The target was a bacterial GIY-YIG domain-containing protein.

Target sequence (possibly a single domain): MVWSLYILRCGDGTLYTGVATDVARRLGEHQAQGPKAAKYVRGRAPLELVHTREVGTRSEALKEEWRIKRLSRAQKEALLLV

Starting antibody Fv (H: heavy, L: light, each numbered sequentially): VH: QVQLVQSGAEVKKPGSSVKVSCKASGGSSRLPGASWVRQAPGQGLEWMGWIMTVLNTTNYAQKFQGRVIITADESSNTAYMELNSLKSEDTAVYYCAYKLGLKIGGGIAPYSWELTIWGQGTMVTVSS VL: DIVLTQTPLSLPVSLGDQASISCRSSQSLLDYNGRNSLHWYLQKPGQSPKLLIYKASNRLSGVPDRFSGSGSGTDFTLKISRVEAEDLGVYFCSQDDYNGRATFGAGTKLELK

The two are predicted to dock like this:
């Protein structure tokens, strides 16, 4: 299974980074705002997908997720400018 | 008021290589990424590839895979496109282009690659 | 690869005419956010392409309101309500995907009769 990285913009202007094998399904779960949504995004609707790409194995995707989460707000904003 | 300034026109022989530069100036933005698009005389636009520096990724059109190298130098705010093993059909104007993303709340997902700022173009002529 | 088919390839007009340009995609361009990743550019003679419409229907700031984009999924249209001399040139549609790949239509030349 190929794992993808994705980034959501939350309603409060913050960014959420996650990984999934099916980004469309996972986005739908977050947007439903129920128990399948990540704790961070609950109460932060509306959610918008702003970036996604395939990474590879689960381990590779989790390493990339960790790297992205450590970026500064300015670095993350530069990513969104592309 | 970001501007993209490309290196000057080049005349090359078949079998050689060309490296076109694209320097971003104005504004306070770091080099976010660059796309490269070419246009042969009298023809349409052809996307070649892009680089996204924050994500440390490149992606190339299949037609150019193995011949094109796109790089960026963040310290000089400059992107480069190198095309190897040139043929006469590579004669074209080569453009760099950048996306200016809108802040979230402006209604645009920055994931899309619409190209809002274009360089002036670099004519590369390949002839014997 | 996604193919964009533009019609017509040449569109002769008189100034003041309405012009309509079609772009058809081989696959749906609807993205995860419910928007269409289809964009329109104008290239005037001797100039770089200029973005006019992004995400099917959104005019870029500074683009006159006589330009409008419409459509969804696979069929898209650019309309110019009253053609002016500055509007002459070649119009390209483009698409992009979540893998960063992009393609362009072949172009439509808007020219005087």
């Amino acid at each position: 299974m190929v794992w993808s990285l994705y980034i959501l913009r939350c309603g409060d202007g913050t960014l959420y980074t996650g990984v999934a094998t099916d980004v469309a399904r996972r986005l739908g779960e977050h947007q439903a705002q129920g128990p399948k949504a990540a704790k961070y995004v609950r109460g932060r609707a509306p959610l918008e997908l702003v970036h996604t790409r395939e990474v590879g194995t689960r381990s590779e995707a989790l390493k990339e997720e960790w790297r992205i989460k450590r970026l500064s707000r300015a670095q993350k904003e530069a990513l969104l400018l592309v | 008021q970001v501007q993209l300034v490309q290196s000057g026109a080049e005349v090359k022989k078949p079998g050689s290589s060309v490296k076109v530069s694209c320097k971003a100036s104005g504004g306070s933005s770091r080099l976010p990424g660059a796309s490269w698009v070419r246009q042969a005389p009298g023809q349409g636009l052809e996307w070649m590839g892009w680089i996204m520096t924050v994500l440390n990724t490149t992606n190339y059109a299949q037609k150019f895979q193995g011949r094109v190298i796109i790089t960026a130098d963040e310290s000089s705010n400059t992107a480069y496109m190198e095309l190897n093993s040139l043929k006469s059909e590579d004669t074209a104007v080569y453009y760099c282009a950048y996306k200016l993303g809108l802040k979230i709340g402006g209604g645009i997902a920055p994931y899309s690659w619409e190209l809002t700022i274009w360089g002036q173009g670099t004519m590369v002529t390949v002839s014997s | 690869d996604i193919v964009l088919t533009q019609t017509p390839l040449s569109l002769p007009v008189s100034l003041g005419d309405q012009a309509s340009i079609s772009c058809r995609s081989s696959q749906s361009l609807l993205d995860y956010n419910g928007r269409n990743s289809l964009h329109w550019y104008l290239q005037k003679p001797g100039q770089s392409p200029k973005l006019l419409i992004y995400k099917a229907s959104n005019r870029l700031s500074g683009v006159p309101d006589r330009f409008s984009g419409s459509g969804s999924g696979t069929d898209f249209t650019l309309k110019i309500s009253r053609v002016e001399a500055e509007d002459l040139g070649v119009y390209f549609c483009s698409q992009d995907d979540y893998n960063g790949r992009a393609t362009f239509g072949a172009g439509t030349k808007l020219e005087l009769k």

All structures and outcomes here are computational predictions of the binding interface, not measurements.

## Trial 1

When introduced into the starting design, H:V54L/H:K99V/L:R35Y was predicted to impair binding severely. H:V54 had packed on target L79, H:K99 had grazed target L81 and V82, and L:R35 had formed a salt bridge with target E48. Tyrosine could not preserve that charge pair, but the variant had no reliable bound structure to show which substitution mattered. The starting design remained the current lead.

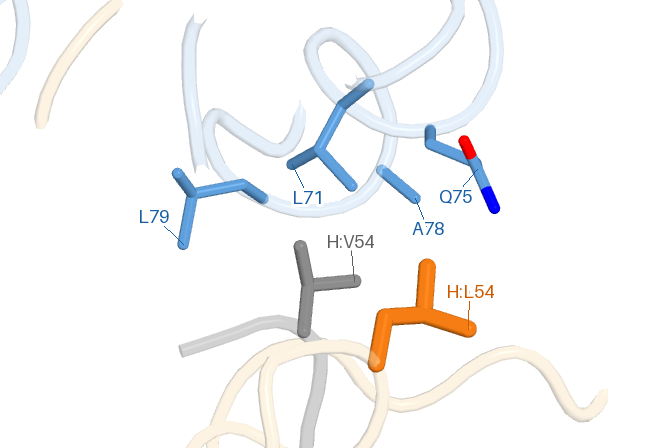
H:V54L is shown near target L71, Q75, A78 and L79, with the old side chain gray, the new one orange and the target's residues blue. Each close-up shows one of several predicted models, with close polar atoms joined by dashes; the text follows the consensus of the predictions, so the two can differ.

## Trial 2

Once H:A109T/H:W113Y/L:Y32I/L:R35Y was made, the binder was predicted to grip more tightly, and it became the current lead. L:I32 kept the tyrosine's contacts with target A24 and L49 and added V23 and L27, suggesting that a branched aliphatic side chain suited this hydrophobic patch. H:Y113 packed on target V50, where tryptophan had made no consistent contact. H:T109 brushed target R9 instead of E48, and L:Y35 gave up the salt bridge.

Elsewhere, L:Y98 traded packing on target T52 for a backbone-to-backbone hydrogen bond. No single substitution could be credited.

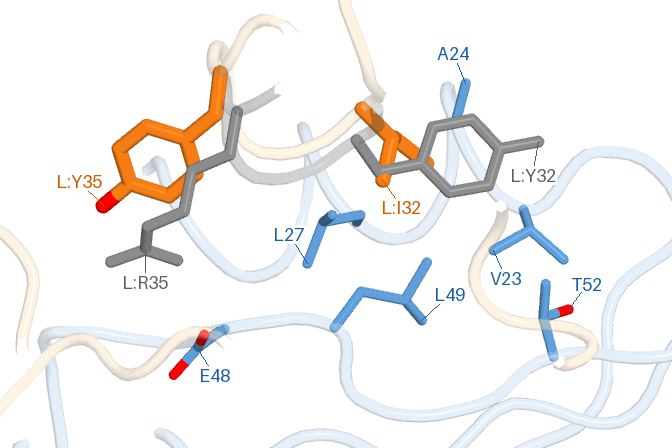
L:Y32I/L:R35Y is shown with target V23, A24, L27, E48, L49 and T52.

## Trial 3

The H:R30M/H:G101W variant's predicted grip was about the same as before, and it was not kept. H:R30 had only grazed target A74, whereas methionine packed on the target's helical Q75 and A78. H:W101 reached target V50, L80 and L81, where glycine had had no regular partner. The contacts did not explain why this extra packing brought no gain.

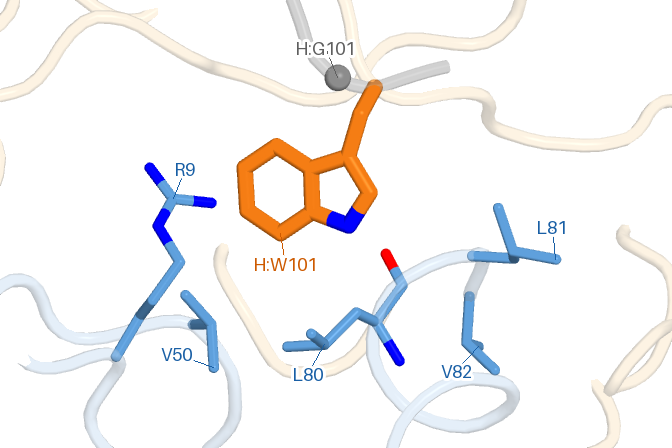
H:G101W is shown with target R9, V50, L80, L81 and V82.

## Trial 4

H:R30V/H:L55V/H:Y111E/L:Y98I was likely a wash for predicted binding, so the current lead stayed. H:L55 had packed on target I7, H51, I68 and L79, with a backbone hydrogen bond to R67, while the shorter valine packed only on R67 and L79. L:I98 retained packing on target L49, V50 and H51 but lost the hydrogen bonds to H51 and T52. H:E111 lost contact with target R9, and H:V30 found no lasting partner. New packing of H:M52 on target H51 may have offset some of these losses.

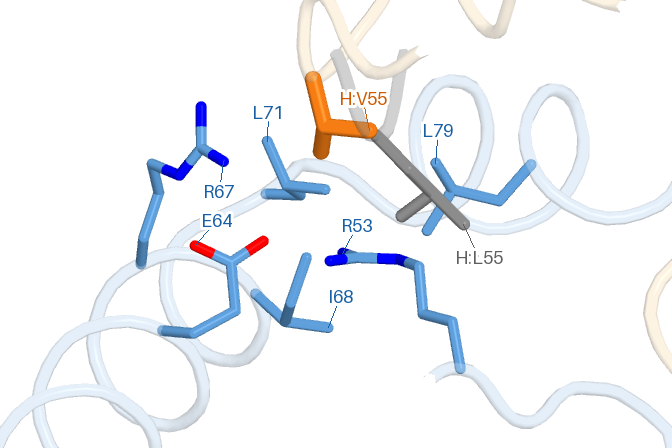
H:L55V is shown near target R67, I68, L71 and L79, with the old binder overlaid on the new pose.

## Trial 5

Introduced alone, L:Y98A was predicted to impair binding and was dropped. This CDR-L3 tyrosine had lain against target strand residues L49, V50 and H51, with its backbone hydrogen-bonded to H51 and T52. Alanine only brushed H51 and T52. Since alanine has the same backbone groups, the ring probably helped hold the loop where those bonds could form.

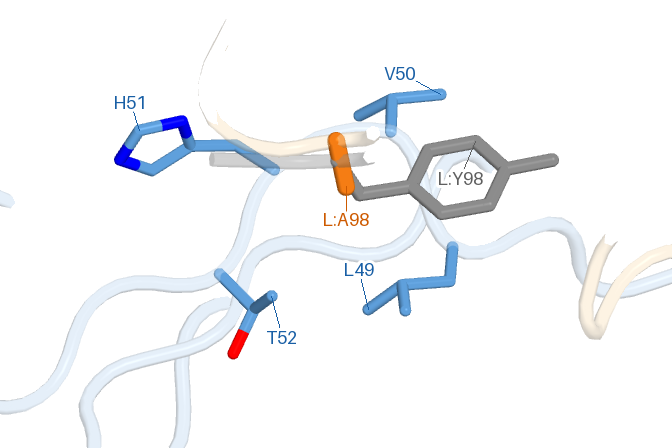
L:Y98A is shown beside target L49, V50, H51 and T52.

## Trial 6

With H:V54M/H:Y111R/L:N33S/L:Y98D in place, the binder was expected to grip far more loosely than the current lead, and it was set aside. It could not be placed on the target with confidence. Previously, H:V54 had packed on target L71, Q75 and L79, H:Y111 on target R9, and L:N33 had hydrogen-bonded to the target's L49 backbone. Altering L:N33 and L:Y98 together may have undermined the light chain's hold on that strand.

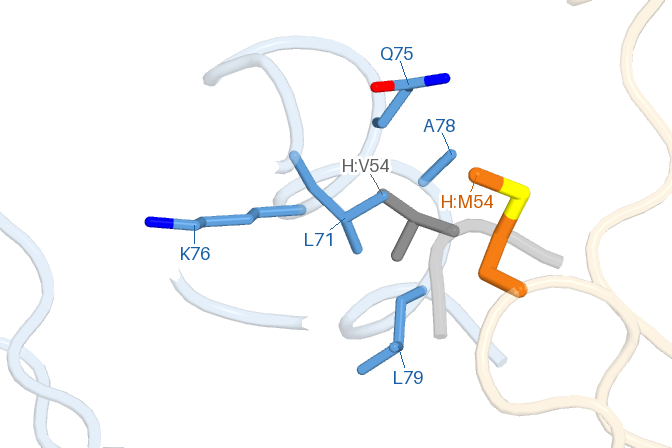
H:V54M is shown with target L71, Q75, K76, A78 and L79.

## Trial 7

The H:I51W/H:L100T/L:L32 variant, made by combining H:I51W/H:L100T with L:I32L, had a tighter modelled grip than before and became the current lead. H:W51 and H:T100 lightly touched target V82 and L81, respectively, where their predecessors had made no consistent contact. L:L32 kept target A24 and L49 but lost V23 and L27.

H:Y113 gained a hydrogen bond to target R9, while those from H:T57 to target R53 and from L:Y98 to target T52 disappeared. These mixed changes offered no clear explanation for the gain.

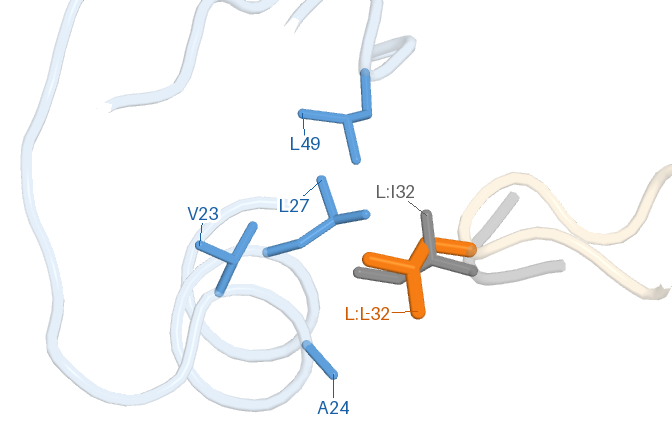
L:I32L is shown with target V23, A24, L27 and L49.

## Trial 8

H:A34W/L:N33Q was likely a large setback for predicted binding and was discarded. No dependable bound structure emerged. L:N33 had packed on target E48 and L49, hydrogen-bonding to E48 and the L49 backbone, and H:A34 had just reached target V82. Glutamine's extra methylene may have misplaced the amide, or tryptophan may have been too bulky for an alanine site.

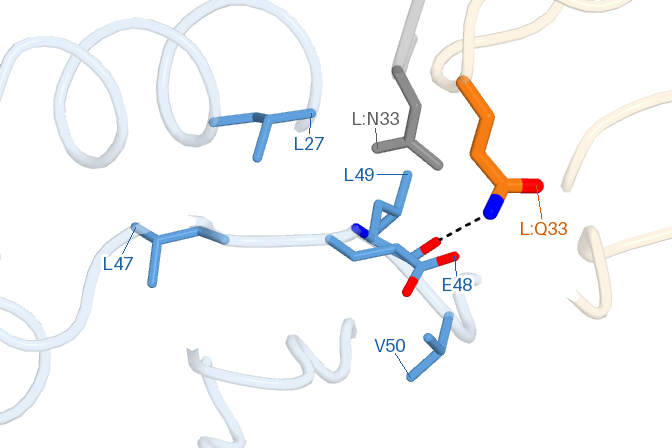
L:N33Q is shown with target L27, L47, E48, L49 and V50.

## Trial 9

When introduced into the current lead, H:M52E/H:K99H/H:T100F/H:Y113F weakened predicted binding and was not retained. H:M52 had packed on target L79 and V82, but glutamate, plausibly ill-suited to that nonpolar surface, only grazed L79. H:K99 had packed on target L81 and V82 and paired with the L81 backbone. H:Y113 had packed on target V50, L80 and L81 and hydrogen-bonded to R9.

The binder shifted, and none of the new CDR-H3 residues stayed in contact. A poorer hold on the target's C-terminal end was a plausible cause.

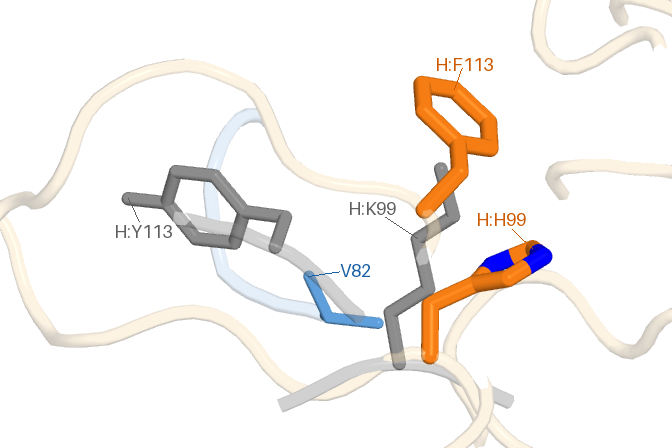
H:Y113F/H:K99H is shown near target V82, with the old binder overlaid on the new pose.

## Trial 10

Once H:I108P was made, the binder was predicted to hold the target more tightly, and the substitution was carried forward. Isoleucine had made no persistent contact, and proline merely brushed target loop residue G11. H:Y111 lost its packing on target R9, and L:Y98 its hydrogen bond to target H51. The contacts therefore did not explain the gain, but proline restricts the backbone and may have favored a useful CDR-H3 shape.

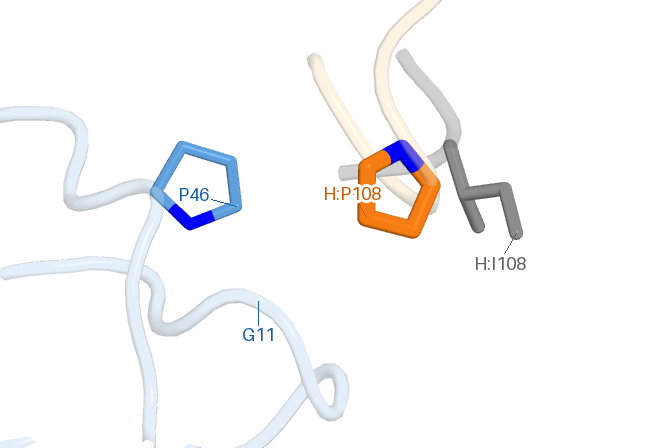
H:I108P is shown with target G11 and P46.

## Trial 11

The H:G101P variant's computed grip was tighter than before, making it the current lead. Both glycine and proline only skimmed target L81. Elsewhere, L:Y98 exchanged packing on target T52 for backbone pairing with it, and H:Y113 lost contact with target V50. Given that tryptophan here had added packing without benefit alongside H:R30M, stiffening CDR-H3 seemed a better explanation than covering more surface.

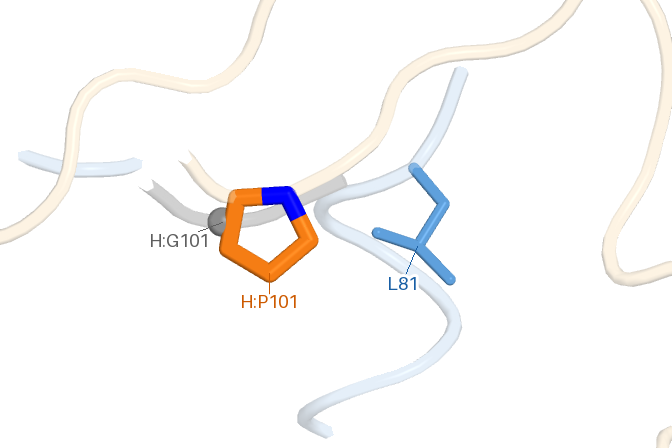
H:G101P is shown beside target L81.

## Trial 12

L:Y98N was likely a setback for modelled binding, and the tyrosine stayed. Asparagine packed on target L49 and T52 but lost the tyrosine's packing on V50 and H51, along with its backbone hydrogen bonds to H51 and T52. H:Y113 regained target V50, evidently without making up the difference. Like alanine, a small polar side chain seemed unable to seat the loop against the strand.

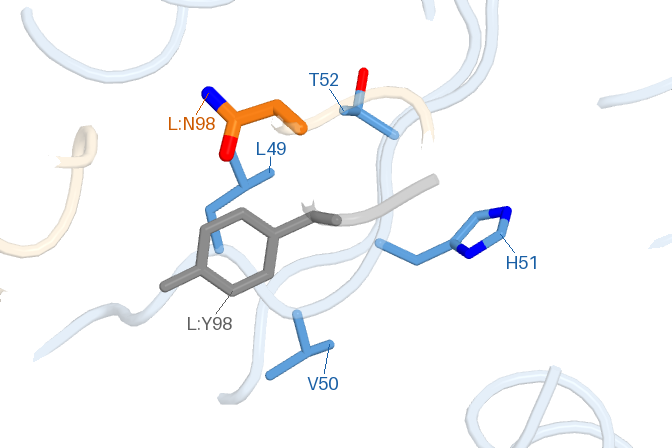
L:Y98N is shown with target L49, V50, H51 and T52.

## Trial 13

Introducing H:K99I/H:Y111H/L:L32I/L:Y98S was predicted to impair binding greatly, leaving the current lead unchanged. The variant's position on the target was too uncertain to assign contacts. H:Y111 had only grazed target E48, and L:L32 had packed on target A24 and L49. The likelier culprits were the replacements of H:K99, which had hydrogen-bonded to the backbones of target L81 and V82, and of L:Y98 on the strand.

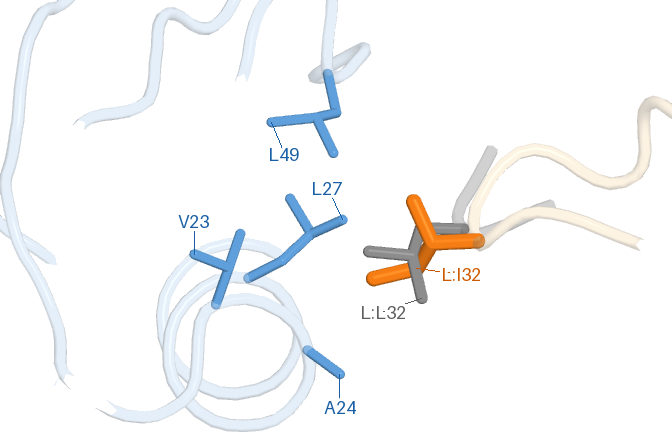
L:L32I is shown with target V23, A24, L27 and L49.

## Trial 14

With L:L32V made, the binder was expected to grip about as tightly as the current lead, which kept its leucine. Valine preserved packing on target A24 and L49 and added L27. This CDR-L1 site appeared to tolerate aliphatic side chains of different shapes, and reaching target L27 was not enough by itself to help.

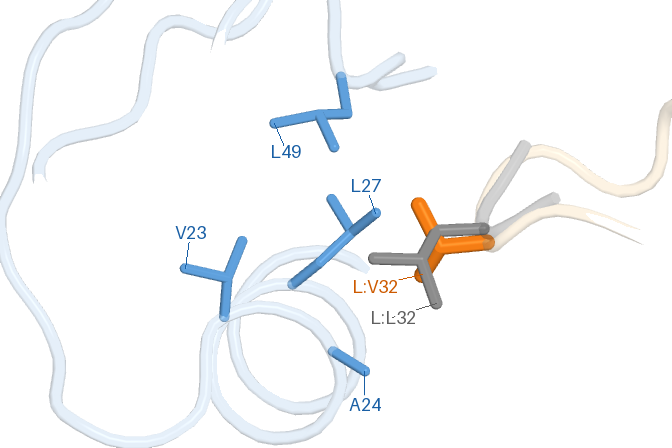
L:L32V is shown with target V23, A24, L27 and L49.

## Trial 15

The H:V54L/H:Y98G/H:Y111M variant's predicted grip was looser than before, and it was dropped. H:L54 kept target Q75 and L79 but lost valine's contact with L71. H:Y98 had grazed target L81, and glycine lost even that. H:M111 packed on target R9 and E48, where tyrosine had scarcely reached E48.

On the light chain, L:Y98 lost its backbone pairing with target T52. A poorer fit at H:54 or a floppier CDR-H3 base could have been responsible.

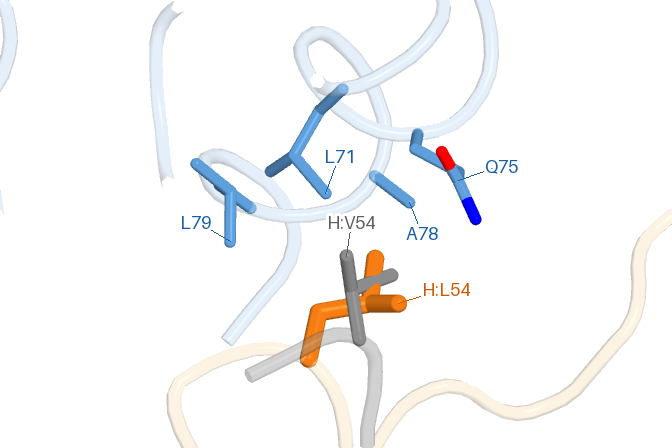
H:V54L is shown with target L71, Q75, A78 and L79.

## Trial 16

H:A34V/H:Y98K/L:Y98D/L:G100R was likely a step back in computed binding and was not adopted. L:G100 had only brushed target V82, whereas arginine hydrogen-bonded to target H51 and the V50 and V82 backbones. However, L:D98 packed only on target T52, giving up the tyrosine's run along the strand. H:V34 and H:K98 lost faint contacts with target V82 and L81, and H:K99 lost its backbone pairing with L81. These losses apparently outweighed the new bonds.

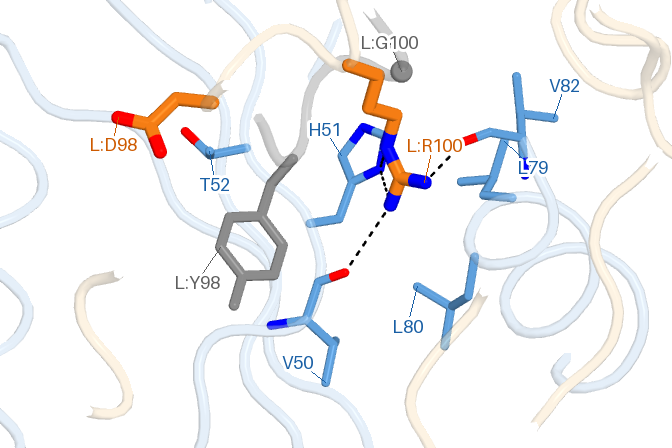
L:Y98D/L:G100R is shown near target V50, H51, T52 and V82, with the old binder overlaid on the new pose.

## Trial 17

When introduced together, H:W51I/L:L32I improved predicted binding, and the variant became the current lead. This reversed two substitutions from trial 7 while keeping H:T100. H:I51 grazed target V82 just as tryptophan had, and L:I32 added target L27 to leucine's contacts with A24 and L49. H:M52 gained target H51, while H:V54 lost target L79. Because L:V32 had also reached L27 without benefit, that contact alone was an unlikely explanation, and neither substitution could take the credit.

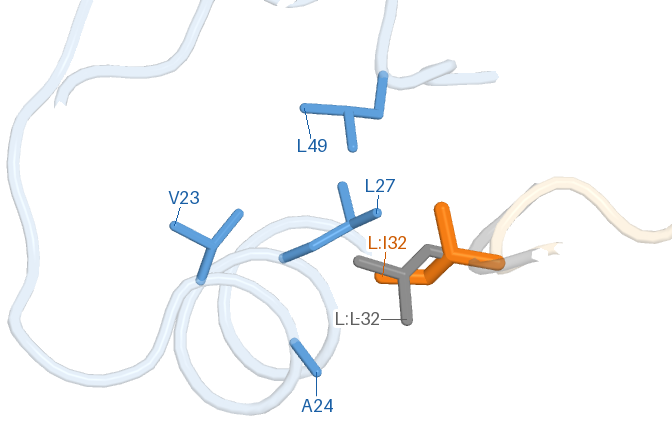
L:L32I is shown beside target V23, A24, L27 and L49.

## Trial 18

Once H:P32K/H:V54I/L:Y98L/L:G100Q was made, the binder was predicted to grip far more loosely, and the current lead stood. H:K32 kept proline's packing on target A78 and L81, H:I54 added target L79 to L71 and Q75, and L:Q100 packed on target V82, which glycine had only skimmed.

L:L98, though, barely reached target L49 and T52 and lacked the tyrosine's hydrogen bonds, while H:K99 lost its pairing with target L81. Loosening both anchors probably cost more than the added packing returned.

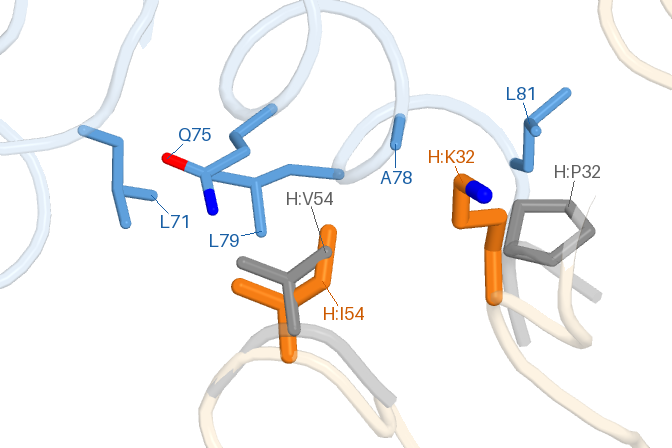
H:V54I/H:P32K is shown with target L71, Q75, A78, L79 and L81.

## What the predictions favored

The best design came from trial 17 and was predicted to bind far better than the start. It carried H:L100T/H:G101P/H:I108P/H:A109T/H:W113Y/L:Y32I/L:R35Y.

Final sequence: VH: QVQLVQSGAEVKKPGSSVKVSCKASGGSSRLPGASWVRQAPGQGLEWMGWIMTVLNTTNYAQKFQGRVIITADESSNTAYMELNSLKSEDTAVYYCAYKTPLKIGGGPTPYSYELTIWGQGTMVTVSS VL: DIVLTQTPLSLPVSLGDQASISCRSSQSLLDINGYNSLHWYLQKPGQSPKLLIYKASNRLSGVPDRFSGSGSGTDFTLKISRVEAEDLGVYFCSQDDYNGRATFGAGTKLELK

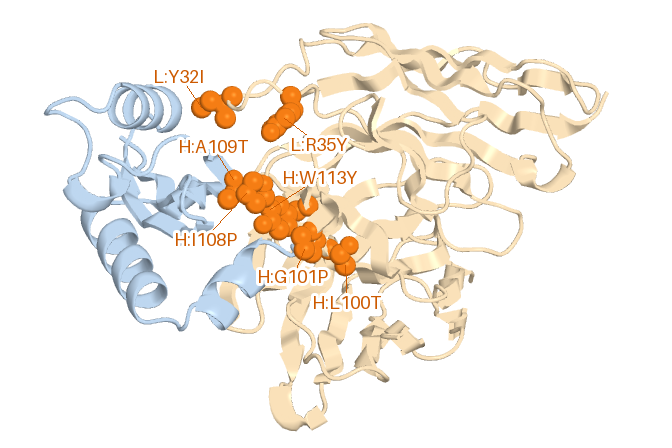
The final complex is shown with the target pale blue, the binder pale orange and side chains differing from the start as orange spheres.

Along the target's E48 to T52 strand, the predictions favored packing combined with backbone hydrogen bonds. Tyrosine at L:98 had the clearest support, since alanine and asparagine each did worse alone, and only isoleucine, in combination, broke even. L:N33 supplied a short amide for the target's L49 backbone, and L:Y35 ended up hydrogen-bonded to target E48. The neighboring patch of target A24, L27 and L49 suited an aliphatic residue at L:32.

Toward the target's C-terminus, the favored design used hydrophobic H:P32, H:W50, H:M52, H:V54 and H:L55 to cover target I68, L71, A78, L79, L81 and V82. H:K99 bonded to the target's terminal backbone, H:T57 to target E64, and H:Y113 combined packing on target L80 and L81 with a hydrogen bond to R9. Prolines at H:101 and H:108 each helped with almost no contact, possibly by shaping CDR-H3.

The predictions argued against small or charged residues at L:98. They also disfavored every variant that replaced L:N33, H:V54 or H:K99, although those positions were only changed in combinations. Extra contacts did not reliably improve predicted binding, least of all when they came at the expense of the L:Y98 and H:K99 anchors.